Biochemist: The target is a putative endonuclease from Pontibacter: MMQGEPHYFVYIFGDQTHENVEIGVAGDLYKLTHTQAVPGVESKTARLVYYEHYSAESDALHRQEQLTRDSLDHAIYLIESVNPNWLDLSDTLDN

The starting nanobody, numbered sequentially like the target, is: QVQLVESGGGVVQAGGSLRLSCAASGSGYKFLVMAWYRQAPGNVRRLVAAIHTEMHLTNYEDSVRGRFTISRDNAENTVSLQMNSLKPEDTAIYYCNVKALNLETGDLEDSWGQGTQVTVSS

Predicted starting complex, target first:
């Protein structure tokens, strides 16, 4: 019998200029993007453009710190490697 | 350190079907995008189809849209390409590609399979 573990997501919100990103951790991306204000995101046009899943909070927080300390160019490279059109991924989330 | 095991190529008549498979493994990696590329003689390697592991996104080259289907088995990290209504123009070496996040370094790394020949005869 398998039990689900806690889920943590390292996410990136990007705006329409592709020049600003906000990196964070959430336990529920659907709730974050559909029901909650995202810390540090002031524009209502900012969109979820990238995320990674982790089963342990410490791994997600470590990854968040790693991404936050890296350059904007590295974050853009990562986004464009998996989501080259900067699509809003919130529409693809399962609730 | 990512390893890819490809299978499923071969020779088929025009109008026929083939299914390619690629199993990815590698401790310390998170696989983000799994894809198939192809290279015909005298041409550059080009994307055929890609699937994201968690984002429910797929991309297809226009020439294969509606005929090829990329799919992924999350439990086994296996990507497959179902190729229907095959044409002689689909003849190429097909390569599995995985974009994997190295969890230790944070680098995004590309890994490539050895390639498998697909030949479509009239």
């Amino acid at each position: 019998m398998m039990q689900g573990e806690p889920h943590y997501f390292v996410y990136i919100f990007g705006d329409q200029t592709h020049e600003n990103v906000e990196i964070g951790v959430a336990g529920d991306l659907y709730k974050l993007t559909h029901t909650q204000a995202v810390p540090g995101v002031e524009s209502k046009t900012a969109r979820l453009v990238y995320y990674e899943h982790y089963s342990a909070e410490s791994d997600a927080l470590h990854r968040q710190e790693q991404l936050t300390r890296d350059s904007l160019d590295h974050a853009i490279y990562l986004i464009e490697s998996v989501n080259p059109n900067w699509l809003d991924l919130s529409d693809t989330l399962d609730n | 350190q990512v390893q890819l095991v490809e299978s499923g190529g071969g020779v088929v008549q025009a109008g026929g079907s083939l299914r390619l498979s690629c199993a990815a493994s590698g401790s310390g990696y998170k696989f983000l995008v799994m894809a198939w590329y192809r290279q015909a003689p005298g041409n550059v390697r080009r994307l055929v189809a890609a699937i994201h592991t968690e984002m429910h996104l797929t991309n297809y080259e226009d020439s294969v849209r509606g005929r090829f289907t990329i799919s992924r088995d999350n439990a086994e990290n296996t990507v497959s390409l179902q190729m229907n209504s095959l044409k002689p123009e689909d003849t190429a070496i097909y390569y599995c590609n995985v974009k994997a996040l190295n969890l230790e370094t944070g680098d995004l790394e590309d890994s490539w399979g050895q390639g498998t020949q697909v030949t479509v005869s009239s």

Structural biologist: Every structure and outcome here is a prediction, with no measured affinity behind it.

Biochemist: Binder Leu57 in CDR2 touches target Leu89 and Thr92, while Glu104 in CDR3 grazes Gln66. Would L57M+E104P be a step backward?

Structural biologist: No, a predicted step forward, giving a new parent sequence. Met57 retains Leu89, and Pro104's backbone hydrogen-bonds to Gln66. Proline may steady the loop, though either change could be responsible.

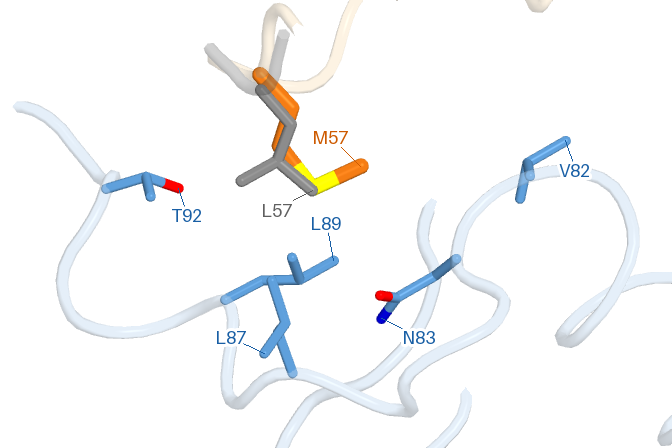
L57M near target Leu89 and Thr92, with the old side chain gray, the new orange and target residues blue. These views use one predicted model apiece and draw its polar contacts as dashes; some don't hold up in repeat predictions, and the text doesn't count them.

Biochemist: Binder Leu103 rests against target Tyr54. Does L103F damage the interface?

Structural biologist: No, predicted binding holds, and the parent stays. Phe103 adds contacts with Asp59 and His62 and a backbone hydrogen bond to Gln66, without evident benefit.

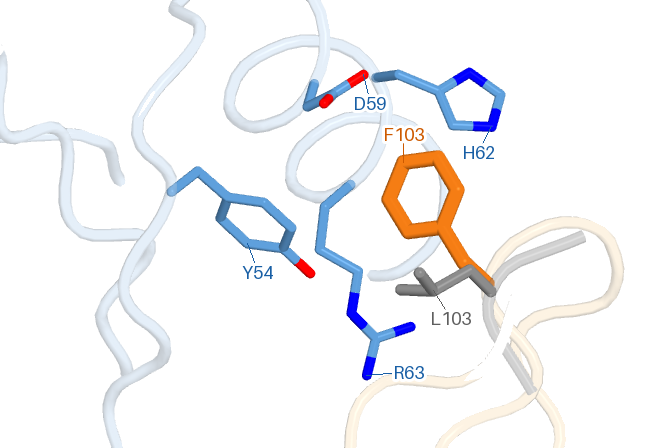
L103F with target Tyr54, Asp59 and His62.

Biochemist: Where does L103G, at that same Tyr54 contact, land relative to the parent sequence?

Structural biologist: Below it, in the predictions. Gly103 makes no lasting contact, and the binder repositions, losing hydrogen bonds to target Tyr51 and Gln66 while gaining one to Tyr50. A side chain here probably helps seat the loop.

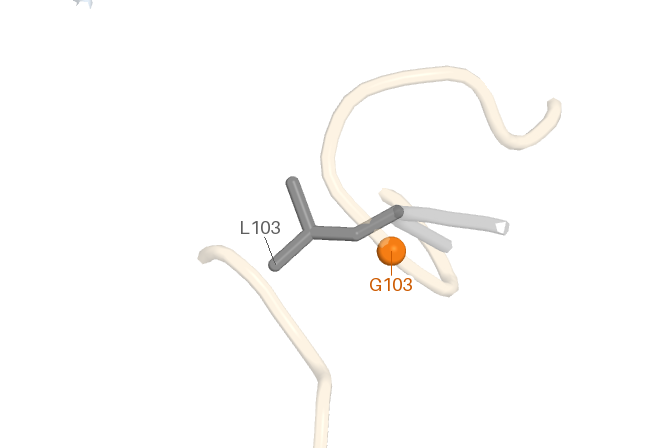
L103G, with the old binder overlaid on the new pose and no target residue near enough to draw.

Biochemist: Binder Met55 touches target Tyr50, Tyr51, Val82 and Leu89, and Pro104 bonds to Gln66. Is M55I+P104E a gain or a loss?

Structural biologist: Seemingly a loss in modelled binding. Ile55 keeps only Tyr51 and Leu89, and Glu104 gives up the hydrogen bond. Either could account for it.

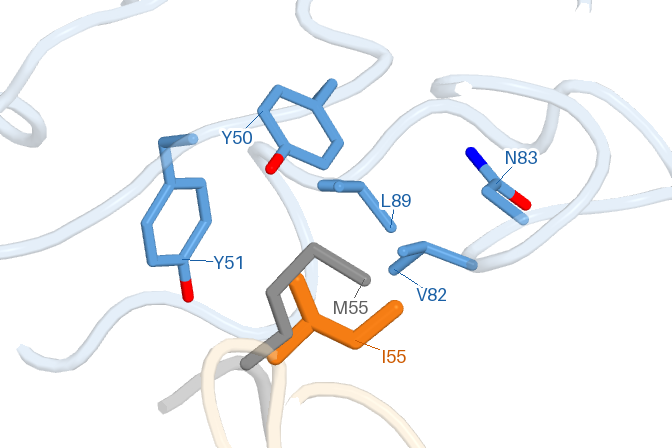
M55I with target Tyr50, Tyr51, Val82 and Leu89.

Biochemist: Would M55W, in that same hydrophobic patch, be a step backward?

Structural biologist: No, a predicted step forward, and this mutant becomes the parent. Trp55 keeps methionine's contacts, adds target Asn83 and hydrogen-bonds to Tyr51's backbone. Its broad ring probably covers the patch more fully.

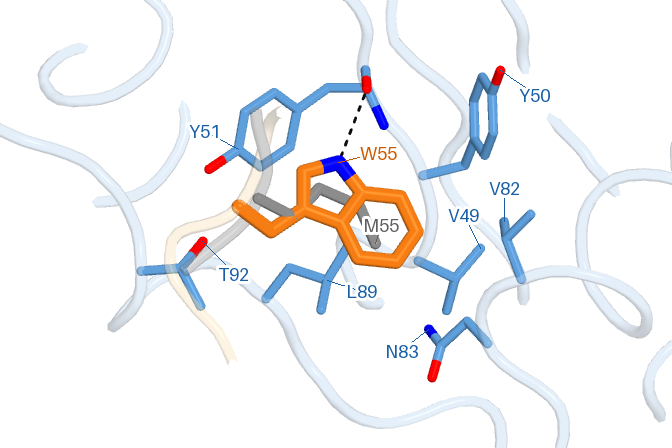
M55W with target Tyr50, Tyr51, Val82, Asn83 and Leu89.

Biochemist: In CDR3, Leu101 leans on target Arg63, and Gly106 skims Arg63 and Gln66. Does L101P+G106Y harm the interface?

Structural biologist: Yes, predicted binding suffers badly. The binder cannot be placed reliably, so loop distortion by proline or crowding by tyrosine is only a guess.

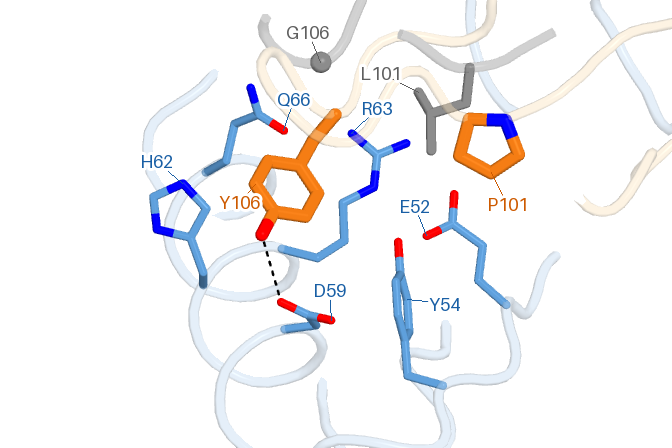
L101P+G106Y near target Arg63 and Gln66.

Biochemist: Binder Leu32 in CDR1 touches target Tyr50 and Val82, and Leu108 in CDR3 meets Tyr77 and Leu78. Where does L32A+L108F land?

Structural biologist: Far below the parent in predicted binding. Ala32 hardly reaches Val82, while Phe108 trades Tyr77 for Tyr50, Ser81 and Val82. The ring may be filling vacated space poorly, but the two effects cannot be separated.

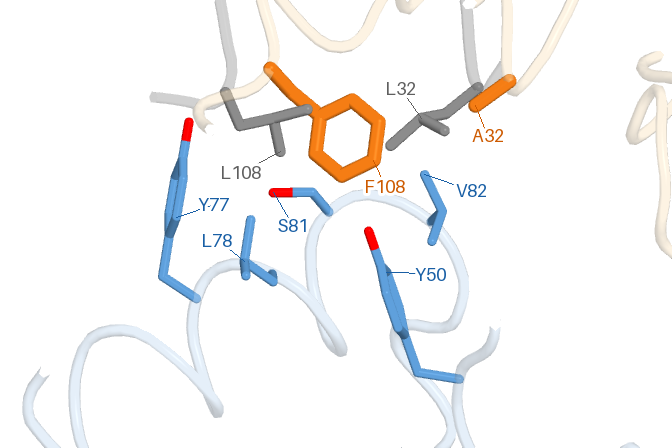
L32A+L108F with target Tyr50, Tyr77, Leu78 and Val82.

Biochemist: Binder Lys99 lies against target Ser81, with Gly106 just brushing Arg63 and Gln66. Is K99G+G106Y a gain or a loss?

Structural biologist: Seemingly a large loss, with no dependable binding arrangement predicted. Tyr106 again falls under suspicion, but glycine at 99 could also loosen CDR3.

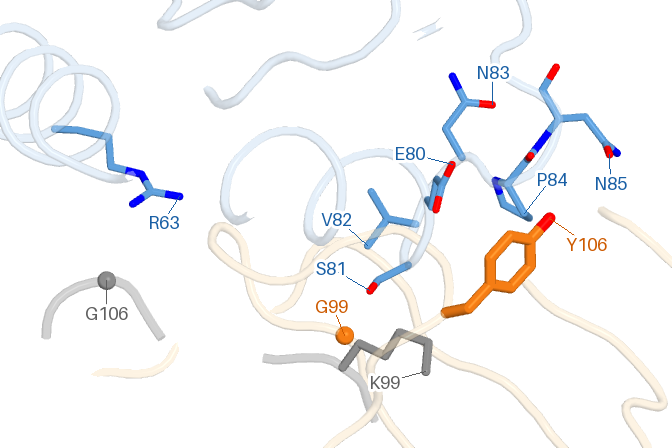
K99G+G106Y overlaid on the earlier design's pose, near target Arg63 and Ser81.

Biochemist: Would L101M+G106Q, at the two binder positions beside target Arg63, be a step backward?

Structural biologist: Yes, modelled binding worsens sharply. Yet Met101 still touches Arg63, and Gln106 hydrogen-bonds to Arg63 and Asp70. The contacts don't explain the decline.

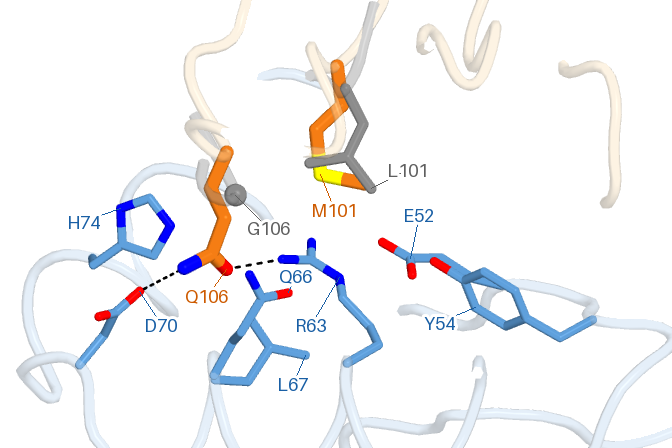
L101M+G106Q with target Arg63, Gln66 and Asp70.

Biochemist: Binder Glu54 hydrogen-bonds to target His53. Leu103 touches Tyr54, and its backbone now bonds to Gln66. Does E54V+L103P damage the interface?

Structural biologist: Yes, binding is expected to suffer greatly. Pro103 preserves both contacts, but Val54 merely touches Tyr51. Losing the bonds to that target strand is a plausible cause, though proline could also strain CDR3.

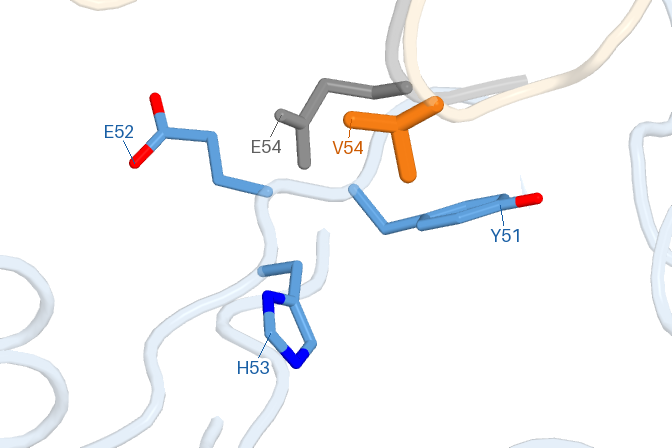
E54V with target Tyr51, Glu52 and His53.

Biochemist: Binder Val33 touches target Val82, and Glu54 has those His53 bonds. Where does V33M+E54Q land?

Structural biologist: Above the parent in the predictions, so both changes carry forward. Met33 stays on Val82. Gln54 bonds to His53 through side chain and backbone and touches Glu52, where shedding a negative charge may ease repulsion. Binder Trp55 exchanges Asn83 and its Tyr51 bond for Thr92, and Met57 reaches Leu87. Neither change alone can claim the gain.

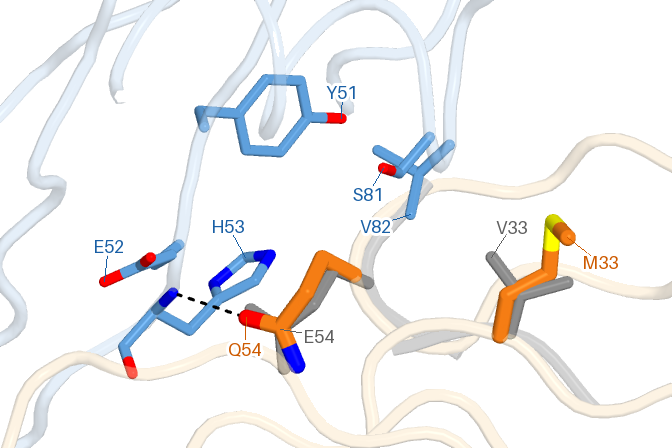
V33M+E54Q with target Glu52, His53 and Val82.

Biochemist: Binder Lys99 contacts target Ser81, and Thr105 scarcely meets Gln66. Is K99S+T105L a gain or a loss?

Structural biologist: Seemingly a loss in predicted binding. Ser99 falls out of contact, Leu105 adds nothing, and the backbone bonds from binder Gln54 and Pro104 disappear. Serine may be too short, though leucine could contribute.

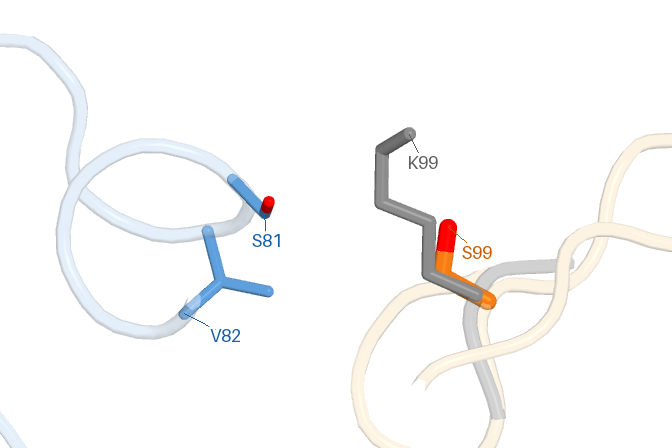
K99S with target Ser81 and Val82.

Biochemist: Binder Gln54 touches target Glu52 and bonds to His53. Would Q54L be a step backward?

Structural biologist: Yes, predicted binding worsens. Leu54 keeps only Glu52, and Trp55 regaining its Tyr51 bond doesn't compensate. This isolated change suggests that position 54 needs a hydrogen-bonding side chain.

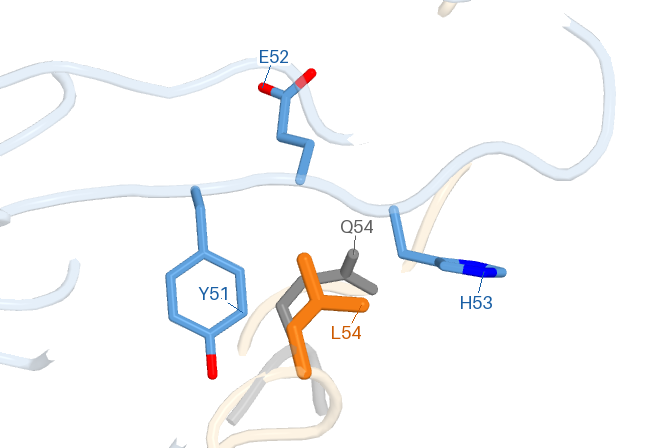
Q54L with target Glu52 and His53.

Biochemist: Binder Gly106 only skims target Arg63 and Gln66. Does G106S damage the interface?

Structural biologist: No, computed binding holds, and the parent is retained. Ser106 hydrogen-bonds to Arg63, Asp70 and His74, perhaps only replacing bonds to water. Glycine is apparently not essential here.

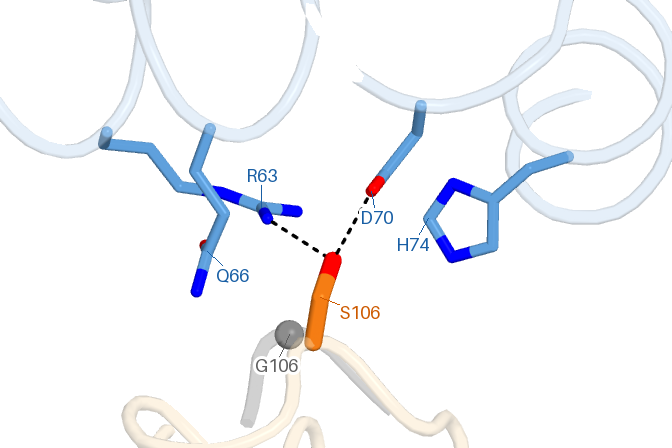
G106S with target Arg63, Gln66, Asp70 and His74.

Biochemist: Where does L101Q+G106K land, given Leu101's contact with target Arg63 and Gly106's light touch there?

Structural biologist: Far below the parent, with no trustworthy complex predicted. Lysine might repel Arg63, or glutamine might replace leucine's nonpolar surface poorly.

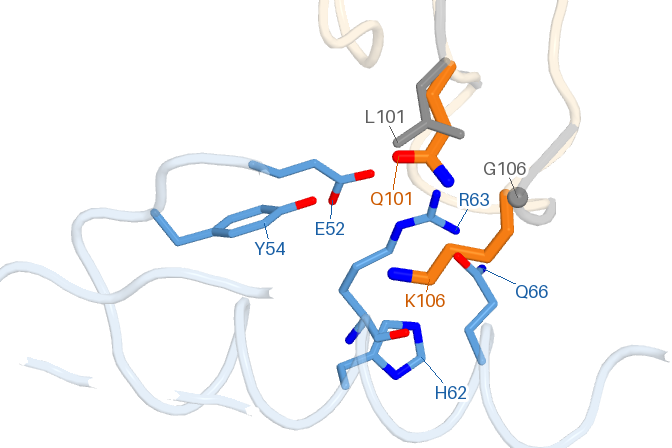
L101Q+G106K overlaid on the earlier design's pose, near target Arg63 and Gln66.

Biochemist: Binder Trp55 spans target Tyr50, Tyr51, Val82, Leu89 and Thr92, and Leu101 meets Arg63. Is W55V+L101E a gain or a loss?

Structural biologist: Seemingly a heavy loss, and the predicted placement is uncertain. Valine probably underfills the patch, and any attraction between glutamate and Arg63 fails to rescue the mutant.

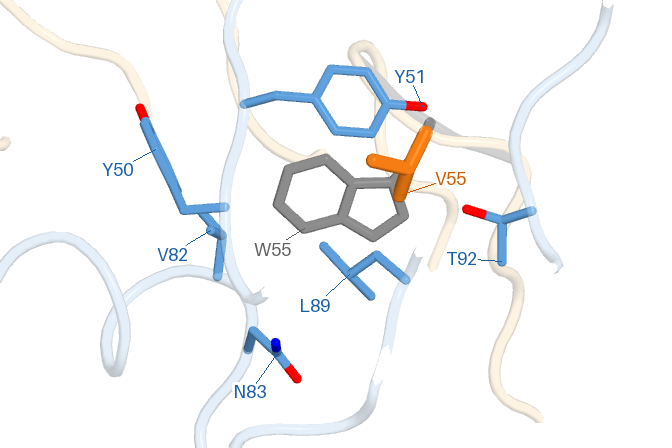
W55V with target Tyr50, Tyr51, Val82 and Leu89.

Biochemist: Would K99R, at the binder's contact with target Ser81, be a step backward?

Structural biologist: No, more like standing still in the predictions, so lysine stays. Arg99 adds a hydrogen bond to Ser81's backbone while binder Leu32 loses Tyr50, possibly an even trade.

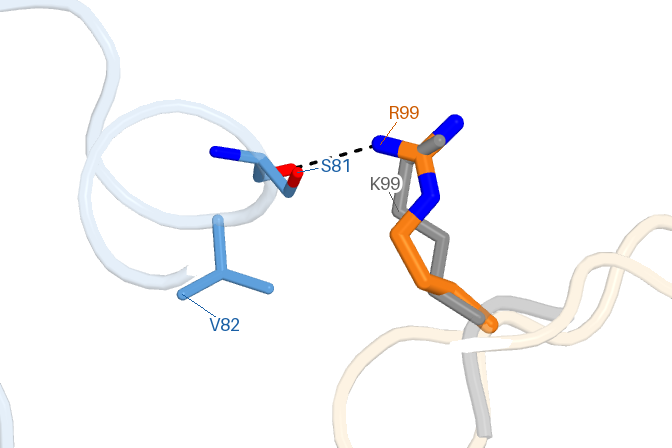
K99R with target Ser81 and Val82.

Biochemist: Which design comes out best overall?

Structural biologist: The one carrying V33M+E54Q+M55W+L57M+E104P, predicted to bind far better than the start, with a confidently modelled interface: QVQLVESGGGVVQAGGSLRLSCAASGSGYKFLMMAWYRQAPGNVRRLVAAIHTQWHMTNYEDSVRGRFTISRDNAENTVSLQMNSLKPEDTAIYYCNVKALNLPTGDLEDSWGQGTQVTVSS

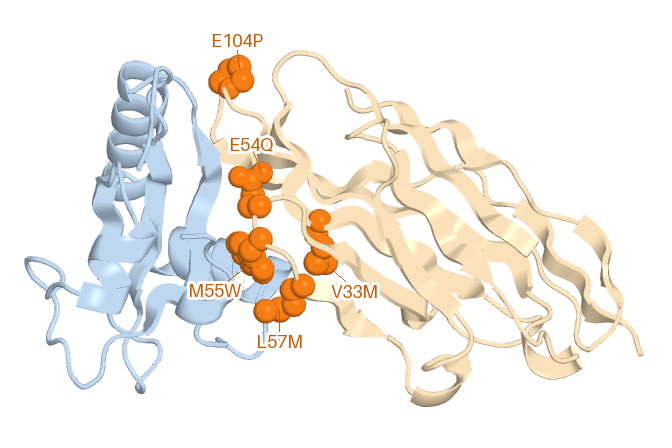
The final complex, with the target pale blue, the binder pale orange and side chains differing from the start as orange spheres.

Biochemist: What does this target want from a binder?

Structural biologist: The predictions favor hydrophobic cover around target Tyr50, Tyr51, Val82 and Leu89, most clearly from tryptophan at binder position 55. Binder Leu32, Met33 and His52 also gather around Val82, with Met57 against Leu87. Target His53 suits hydrogen-bonding partners, here binder Gln54 and Lys30.

In CDR3, they favor lysine or arginine at 99 against target Ser81, leucine or phenylalanine at 103 against Tyr54, and glycine or serine at 106. The best design also has Pro104 bonded to Gln66, Leu101 against Arg63, and Leu108 against Tyr77 and Leu78.

They disfavor aliphatic residues at 54 and glycine at 103. Shrinking 32, 55 or 99, replacing Leu101, or putting a large residue at 106 also looks risky, though that evidence comes only from paired changes. Extra hydrogen bonds alone do not ensure better predicted binding.